User: The target is an ankyrin repeat domain-containing protein from Bacteroidales: MRKEQPLIQYDIKVLLALVKSLQGDKVFFKFLAENGYLELAAWSNCVRGDIEALKWLFNNEYPTLAVLSNAIDGEKHAVRWIEHTKDEFLIHFAAACRGDQKSFMWFKAKELQVFIYMITEIREVLKVQVKDSIFWYRWKW

The starting design is a 68-residue minibinder: MEEIIKLFEEFAKNPTPKKFEKLVKKIKQLKDKEDLVELYILFKKKGDDGSDDDFSELLDIVLEKISA

In silico complex, binder last:
């Protein structure tokens, strides 16, 4: 039996904290981890490339979040797995994170504003990680 | 789990349908979730450099067992 709460069903306050955690804000990461949303804290690290977070999600009964992170990256098996769920939200969420305009418009048409923020942030996270690495080294030496 | 890793390495080096079928059979016998998750990571890491349908199919099989 699956215990995993669908991402669309979390309270908006929690989803906004998740957006901040995706931005790398450790205060909101800690808020999630300490207030019963450890799966979302782990997922935000997983999206940012943390393989240990990916393992944790699988080992702790959060396979949908784990696979969603890989589908966001465009991995074929993960995209196929998400499509087999027949969950329009998940399919469009992953595609919008990859830059699919039709899927982004699906969220606009449904007025799912918090997820529009989240998708926008994930796209920035994926772009900025490489640039931050270069800028970070030069600035911090 | 050691046998599966060895068979996967042999398959990755010189793929054949027989090696693939044997690998799938051994994976289907594996029941330990932590082993399956490590196997998923291994297959994902090794298949990351291309659009290899065999690695994608192995990932499908392992993922199905993890999420069952």
């Amino acid at each position: 039996m699956r215990k995993e709460q669908p991402l669309i069903q979390y309270d908006i306050k929690v989803l906004l904290a998740l957006v901040k955690s995706l931005q790398g804000d450790k205060v909101f990461f800690k808020f999630l981890a300490e207030n019963g949303y450890l799966e979302l804290a782990a997922w935000s690290n997983c999206v940012r490339g943390d393989i240990e977070a990916l393992k944790w999600l699988f080992n702790n009964e959060y396979p949908t979040l784990a696979v969603l992170s890989n589908a966001i990256d465009g991995e074929k098996h993960a995209v196929r797995w998400i499509e087999h769920t027949k969950d329009e939200f998940l399919i469009h969420f992953a595609a919008a994170c990859r830059g699919d305009q039709k899927s982004f418009m699906w969220f606009k048409a449904k007025e799912l504003q918090v997820f529009i923020y989240m998708i926008t942030e994930i796209r920035e996270v994926l772009k900025v990680q490489v640039k931050d690495s270069i800028f970070w080294y030069r600035w911090k030496w | 789990m050691e046998e599966i890793i060895k068979l996967f390495e042999e398959f990755a080096k010189n793929p054949t349908p027989k090696k693939f079928e044997k690998l799938v059979k051994k994976i289907k016998q594996l029941k330990d979730k932590e082993d399956l998750v490590e196997l998923y990571i291994l297959f994902k890491k090794k298949g990351d450099d291309g659009s290899d349908d065999d690695f994608s199919e192995l990932l499908d099989i392992v993922l199905e067992k993890i999420s069952a």

How does it sit?

Model: All structures and binding effects here are model predictions, and experiments might disagree. The binder uses its third and fourth helices. Its Val37, Tyr40, Leu63 and Ile66 surround target Phe58, Ile41 meets target Ile51, Leu54 and Lys55, and Leu59 rests against target His77. Binder Lys33, Glu38, Lys44 and Asp60 form salt bridges with target Glu61, Lys55, Glu75 and Arg80, respectively. This design is the initial template, the best so far, on which mutations are made and judged.

User: The first trial is E38W with S56Y. True or false: predicted binding weakens.

Model: True, greatly, and no reliable pose emerges. Tryptophan cannot keep Glu38's salt bridge to target Lys55, and tyrosine is much bulkier than Ser56, which hydrogen-bonds to target Arg80. Either could be responsible.

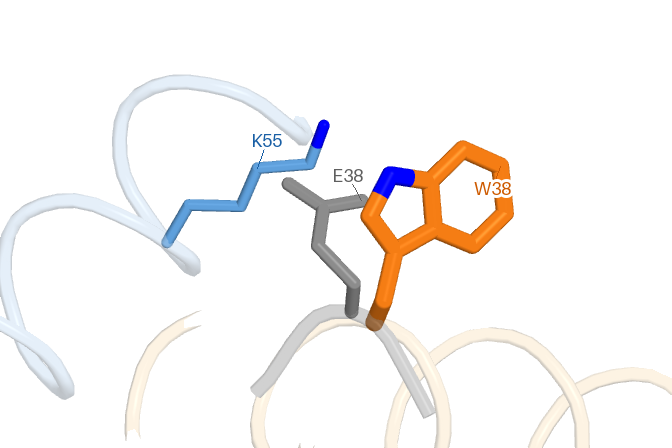
E38W near target Lys55, overlaid on the earlier pose, with old side chains gray, new ones orange and target residues blue. Throughout, dashed lines are the polar contacts of just the one model drawn; the discussion ignores those that don't recur across predictions.

User: Can the variant with E38Q, Y40R and K44R out-bind the template?

Model: No, it is predicted to fall far short, with its placement uncertain. Glutamine removes the charge facing target Lys55, and Arg40 replaces a ring that lies against target Phe58 and hydrogen-bonds to Asn70 and His77. Arg44 keeps the charge suited to target Glu75, but changes shape.

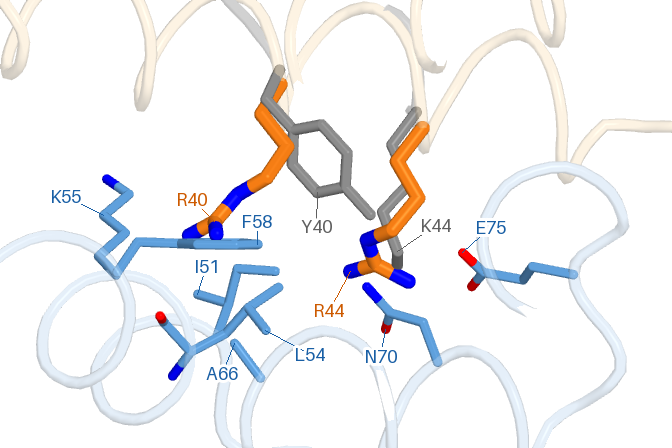
Y40R and K44R overlaid on the earlier pose, near target Phe58, Asn70 and Glu75.

User: Weaker or stronger: the binder with Y40I and L63W?

Model: Much weaker in the prediction, with no dependable pose. Isoleucine lacks Tyr40's ring and hydroxyl, while tryptophan may crowd the space Leu63 fills among target Phe58, Val67 and Trp81.

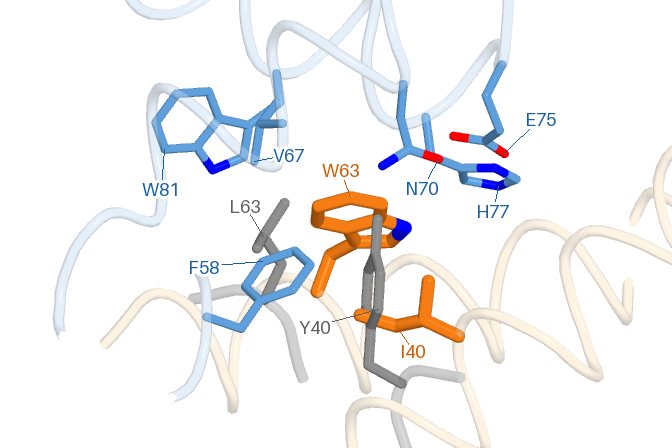
L63W and Y40I near target Phe58, Val67, His77 and Trp81.

User: True or false: K44R with L63Y weakens binding.

Model: True, the computed loss is large, and the pose is unresolved. Tyrosine may fit Leu63's hydrophobic site poorly, though arginine could also disturb Lys44's pairing with target Glu75.

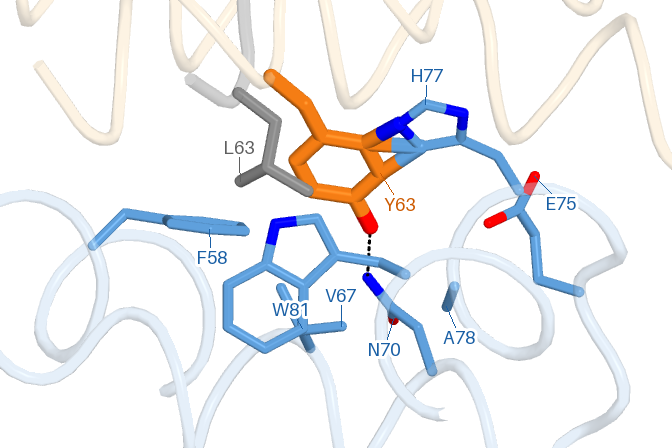
L63Y near target Phe58, Val67 and Trp81.

User: Can Y40F with L63N beat the template?

Model: No, it is expected to bind far more weakly, again without a trustworthy pose. Phenylalanine loses the hydroxyl available to target Asn70 and His77, and asparagine brings a polar group to Leu63's greasy site.

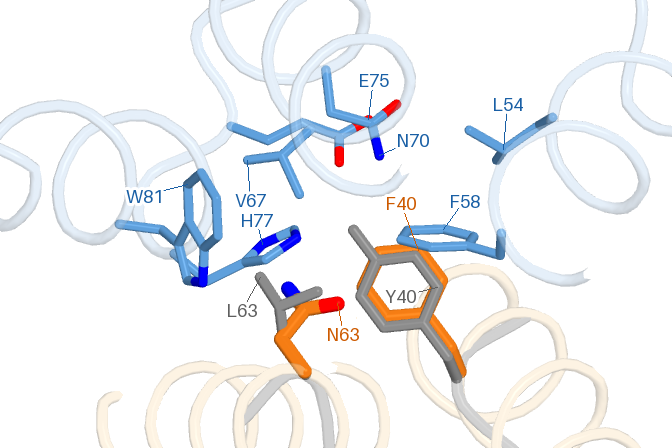
Y40F and L63N overlaid on the earlier pose, near target Phe58, Asn70, His77 and Trp81.

User: Weaker or stronger with D48R and S56D?

Model: Stronger, by prediction. In the binder's loop, Asp48 sits near the like-charged target Glu75, whereas Arg48 forms a salt bridge with it. On the fourth helix, Asp56 turns serine's hydrogen bond to target Arg80 into a salt bridge. Better charge matching plausibly explains the gain, and both mutations enter the template.

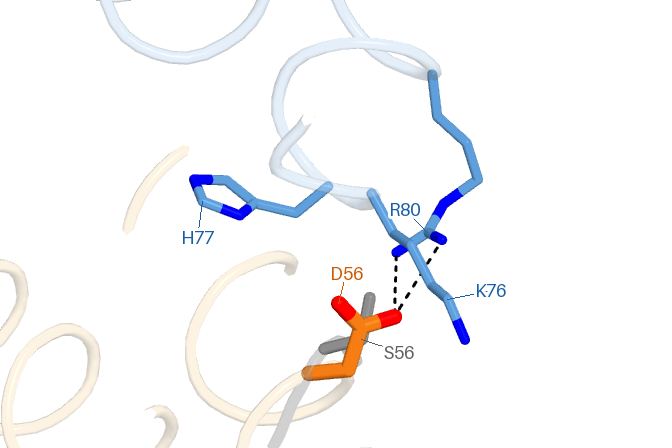
S56D near target Lys76, His77 and Arg80.

User: True or false: E38D with K44Q weakens binding.

Model: False; predicted binding barely shifts, so the template stays. Asp38 still bridges to target Lys55. Gln44 trades lysine's salt bridge with target Glu75 for hydrogen bonds to Glu75 and Asn70, which may compensate.

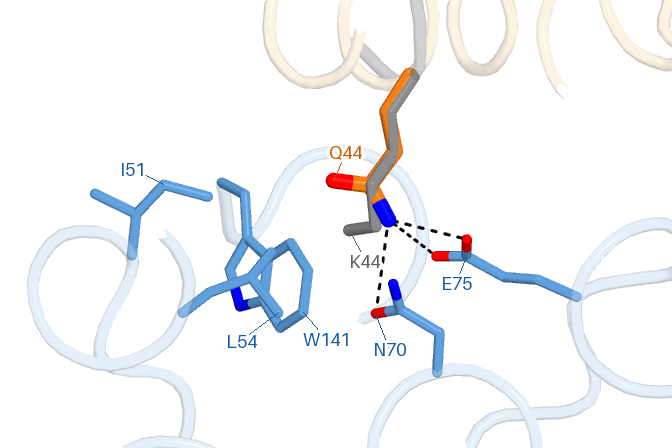
K44Q near target Leu54, Asn70 and Glu75.

User: Can I41V with D56E out-bind the template?

Model: Yes, it is predicted to, and it becomes the template. The smaller Val41 keeps target Ile51 and Lys55 but leaves Leu54. The longer Glu56 retains the bridge to target Arg80 and adds a hydrogen bond to His77's backbone. Binder Glu38 also settles against target Lys55, and Gly50's backbone bonds to target Lys76, while Ser67 loses a bond to target Trp81. Neither mutation can be credited alone.

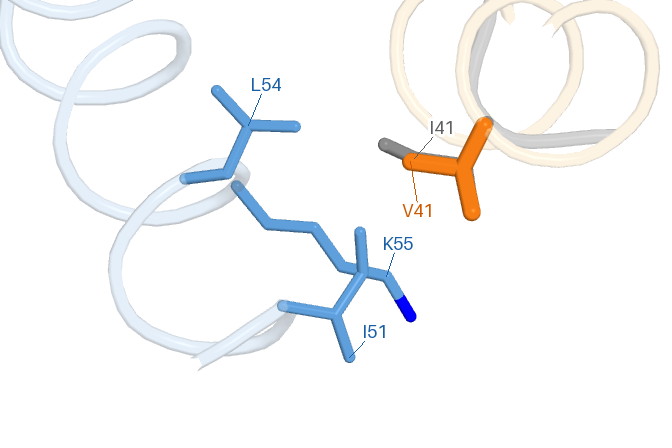
I41V near target Ile51, Leu54 and Lys55.

User: Weaker or stronger with F43I, E56D and S67A?

Model: Stronger in the model, and all three carry forward. Asp56 keeps both the bond to target His77's backbone and the Arg80 bridge, and now also nestles against His77. Binder position 43 has no lasting target contact either way. Ala67 only grazes target Pro63, where serine rested, and Trp81, and binder Gly50's bond is lost. The snugger aspartate may help, but the contacts leave the cause unclear.

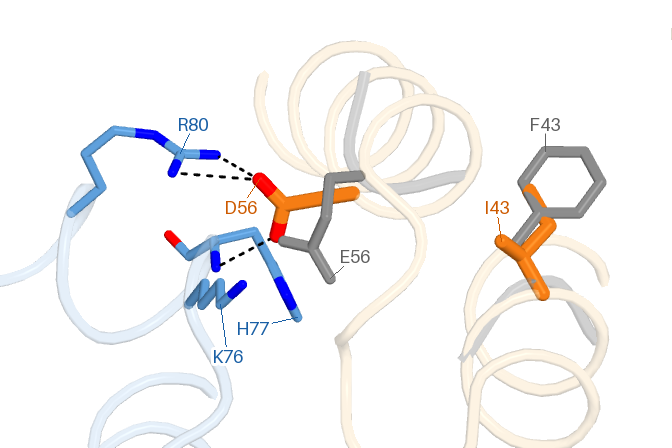
E56D and F43I, with target Lys76, His77 and Arg80.

User: True or false: G47A, D53E and L63I together weaken binding.

Model: True, predicted binding drops. Binder positions 47 and 53 make no persistent target contact, and Ile63 meets target Phe58, Val67 and Trp81 just as leucine does. The contacts don't explain the loss, though isoleucine's branching near the backbone might fit less well.

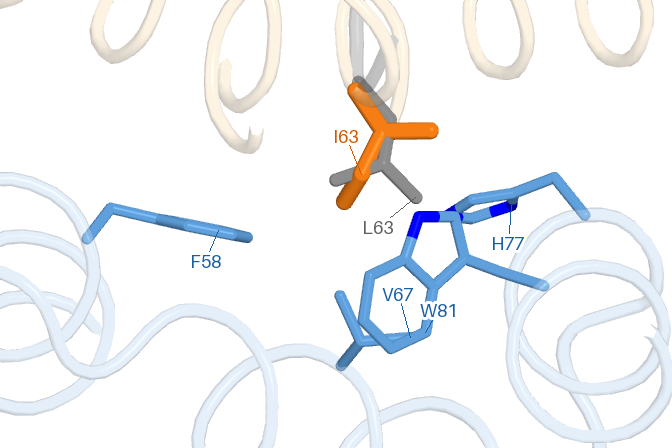
L63I near target Phe58, Val67 and Trp81.

User: Can G50S with D60I beat the template?

Model: No, the prediction is a tie, so neither is kept. Binder position 50 goes from brushing target Lys76 to brushing Trp141. Ile60 gives up the bridge to target Arg80 and leans on His77. Binder Asp56 loses its Arg80 bridge and His77 bond, but Glu57 picks up Arg80 and Glu64 meets target Trp81, perhaps balancing things.

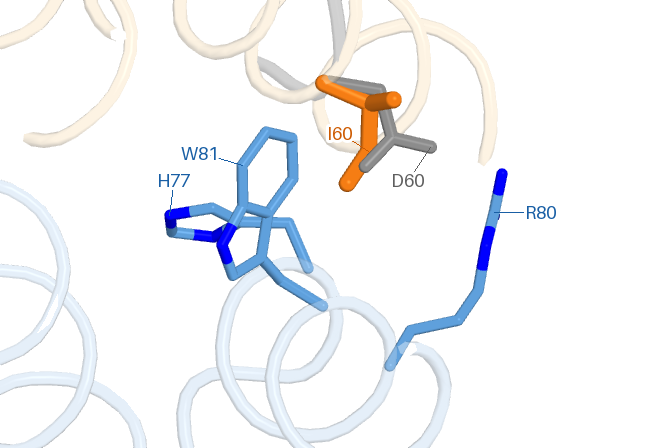
D60I near target His77, Arg80 and Trp81.

User: Weaker or stronger with A12V, D60I and E64D?

Model: Neither; modelled binding is about level. Val12, on the first helix, is off the interface. Ile60 lies against target His77 and Arg80, Asp64 gains a hydrogen bond to target Trp81, and binder Asp53 pairs with target Lys76. These may offset the Arg80 bridges lost from positions 56 and 60. The template is unchanged.

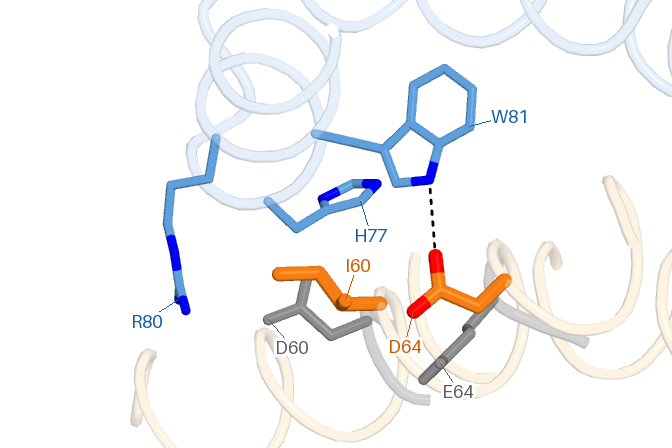
D60I and E64D near target His77, Arg80 and Trp81.

User: True or false: L59F with A68L weakens binding.

Model: True, and the predicted drop is large. Phe59 still touches target His77, but binder Asp56 loses both its packing and its backbone bond there. Position 68, at the binder's end, has no regular target contact, so the ring disturbing the fit around His77 seems the likelier cause.

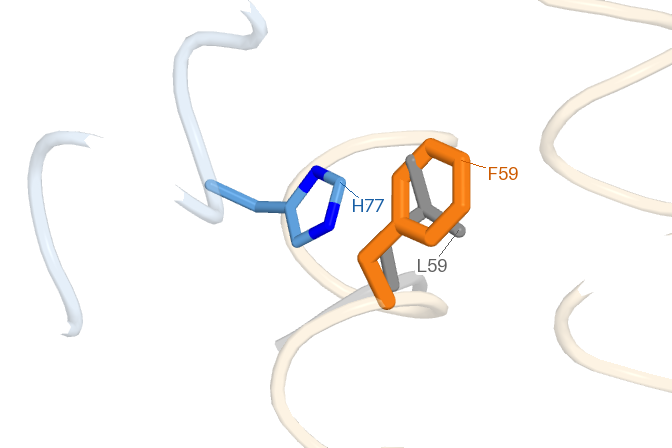
L59F beside target His77.

User: Can L59A, D60Y and A67Y out-bind the template?

Model: No, the variant is predicted to fall short. Tyr60 spreads over target His77, Arg80 and Trp81 and hydrogen-bonds to His84. Tyr67 covers target Pro63 and Trp81 and bonds to Thr64. However, binder positions 56 and 60 lose their Arg80 bridges, with Glu57 stepping in, and Ala59 offers target His77 much less surface than leucine. Added contacts need not mean a better fit.

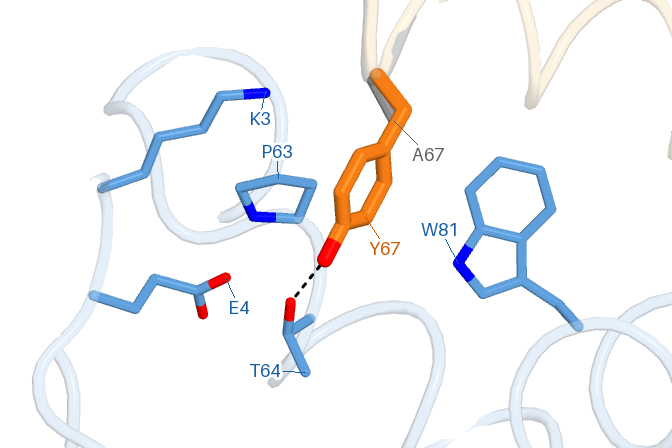
A67Y near target Pro63, Thr64 and Trp81.

User: Weaker or stronger with E34I and L59I?

Model: Far weaker, as computed. Binder position 34 only skims target Asn59 before and after. Ile59 still meets target His77, yet binder Asp56 loses its hold on that residue, as with Phe59. This suggests leucine's particular shape matters, although no trial changes it alone.

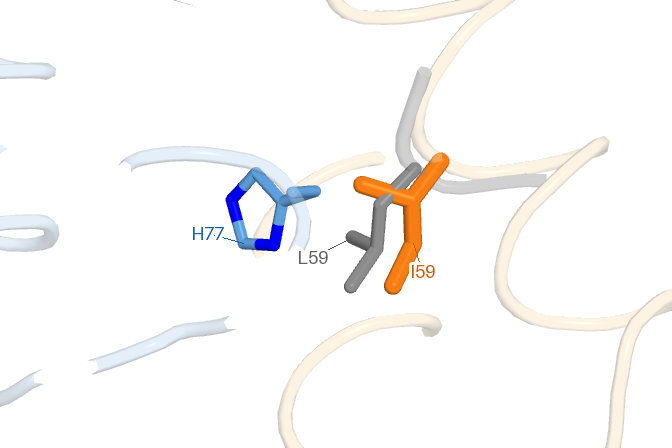
L59I beside target His77.

User: True or false: D60I with V62L weakens binding.

Model: False; expected binding hardly moves, and the template stands. Binder position 62 stays off the interface. Ile60 again exchanges the bridge to target Arg80 for contact with His77, and binder Asp56 loses its bridge and backbone bond. Binder Lys44 shifts from target Leu54 to His77 and Glu64 reaches Trp81, possibly compensating.

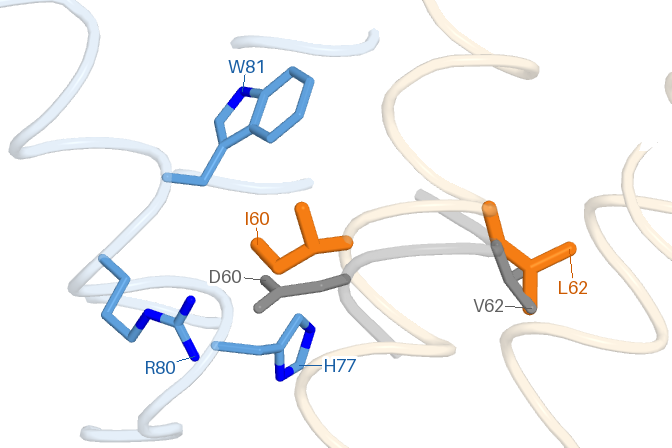
D60I and V62L, with target His77, Arg80 and Trp81.

User: Which design is best overall?

Model: The one carrying I41V, F43I, D48R, S56D and S67A, with a confidently modelled interface and far stronger predicted binding than the start: MEEIIKLFEEFAKNPTPKKFEKLVKKIKQLKDKEDLVELYVLIKKKGRDGSDDDFDELLDIVLEKIAA

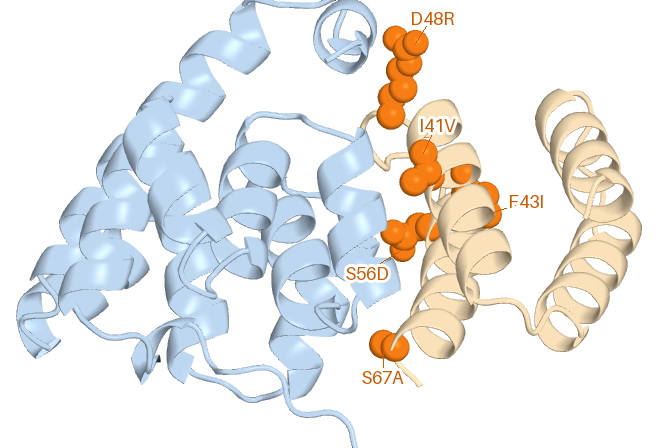
The final complex, with the target pale blue, the binder pale orange and side chains that differ from the start as orange spheres.

User: What does this target want from a binder?

Model: The predictions favor a hydrophobic center of binder Val37, Tyr40, Leu63 and Ile66 around target Phe58, with Val41 against target Ile51 and Lys55, and Leu59 against target His77. Tyr40 also supplies hydrogen bonds to target Asn70 and His77.

Around that center, they favor complementary side chains: binder Lys33 for target Glu61, an acid at 38 for Lys55, lysine or glutamine at 44 for Glu75, and aspartate at 56 for Arg80 and His77. Arginine at 48 removes a like charge near target Glu75, though its salt bridge is not among the final contacts. Binder Asp60 also pairs with Arg80, but isoleucine there appears tolerated.

They argue against replacing binder Tyr40, Leu59 or Leu63, even with similar residues, and against removing the acid at 38. Every such variant has weaker predicted binding, though each carries other mutations too, so these cautions are inferences.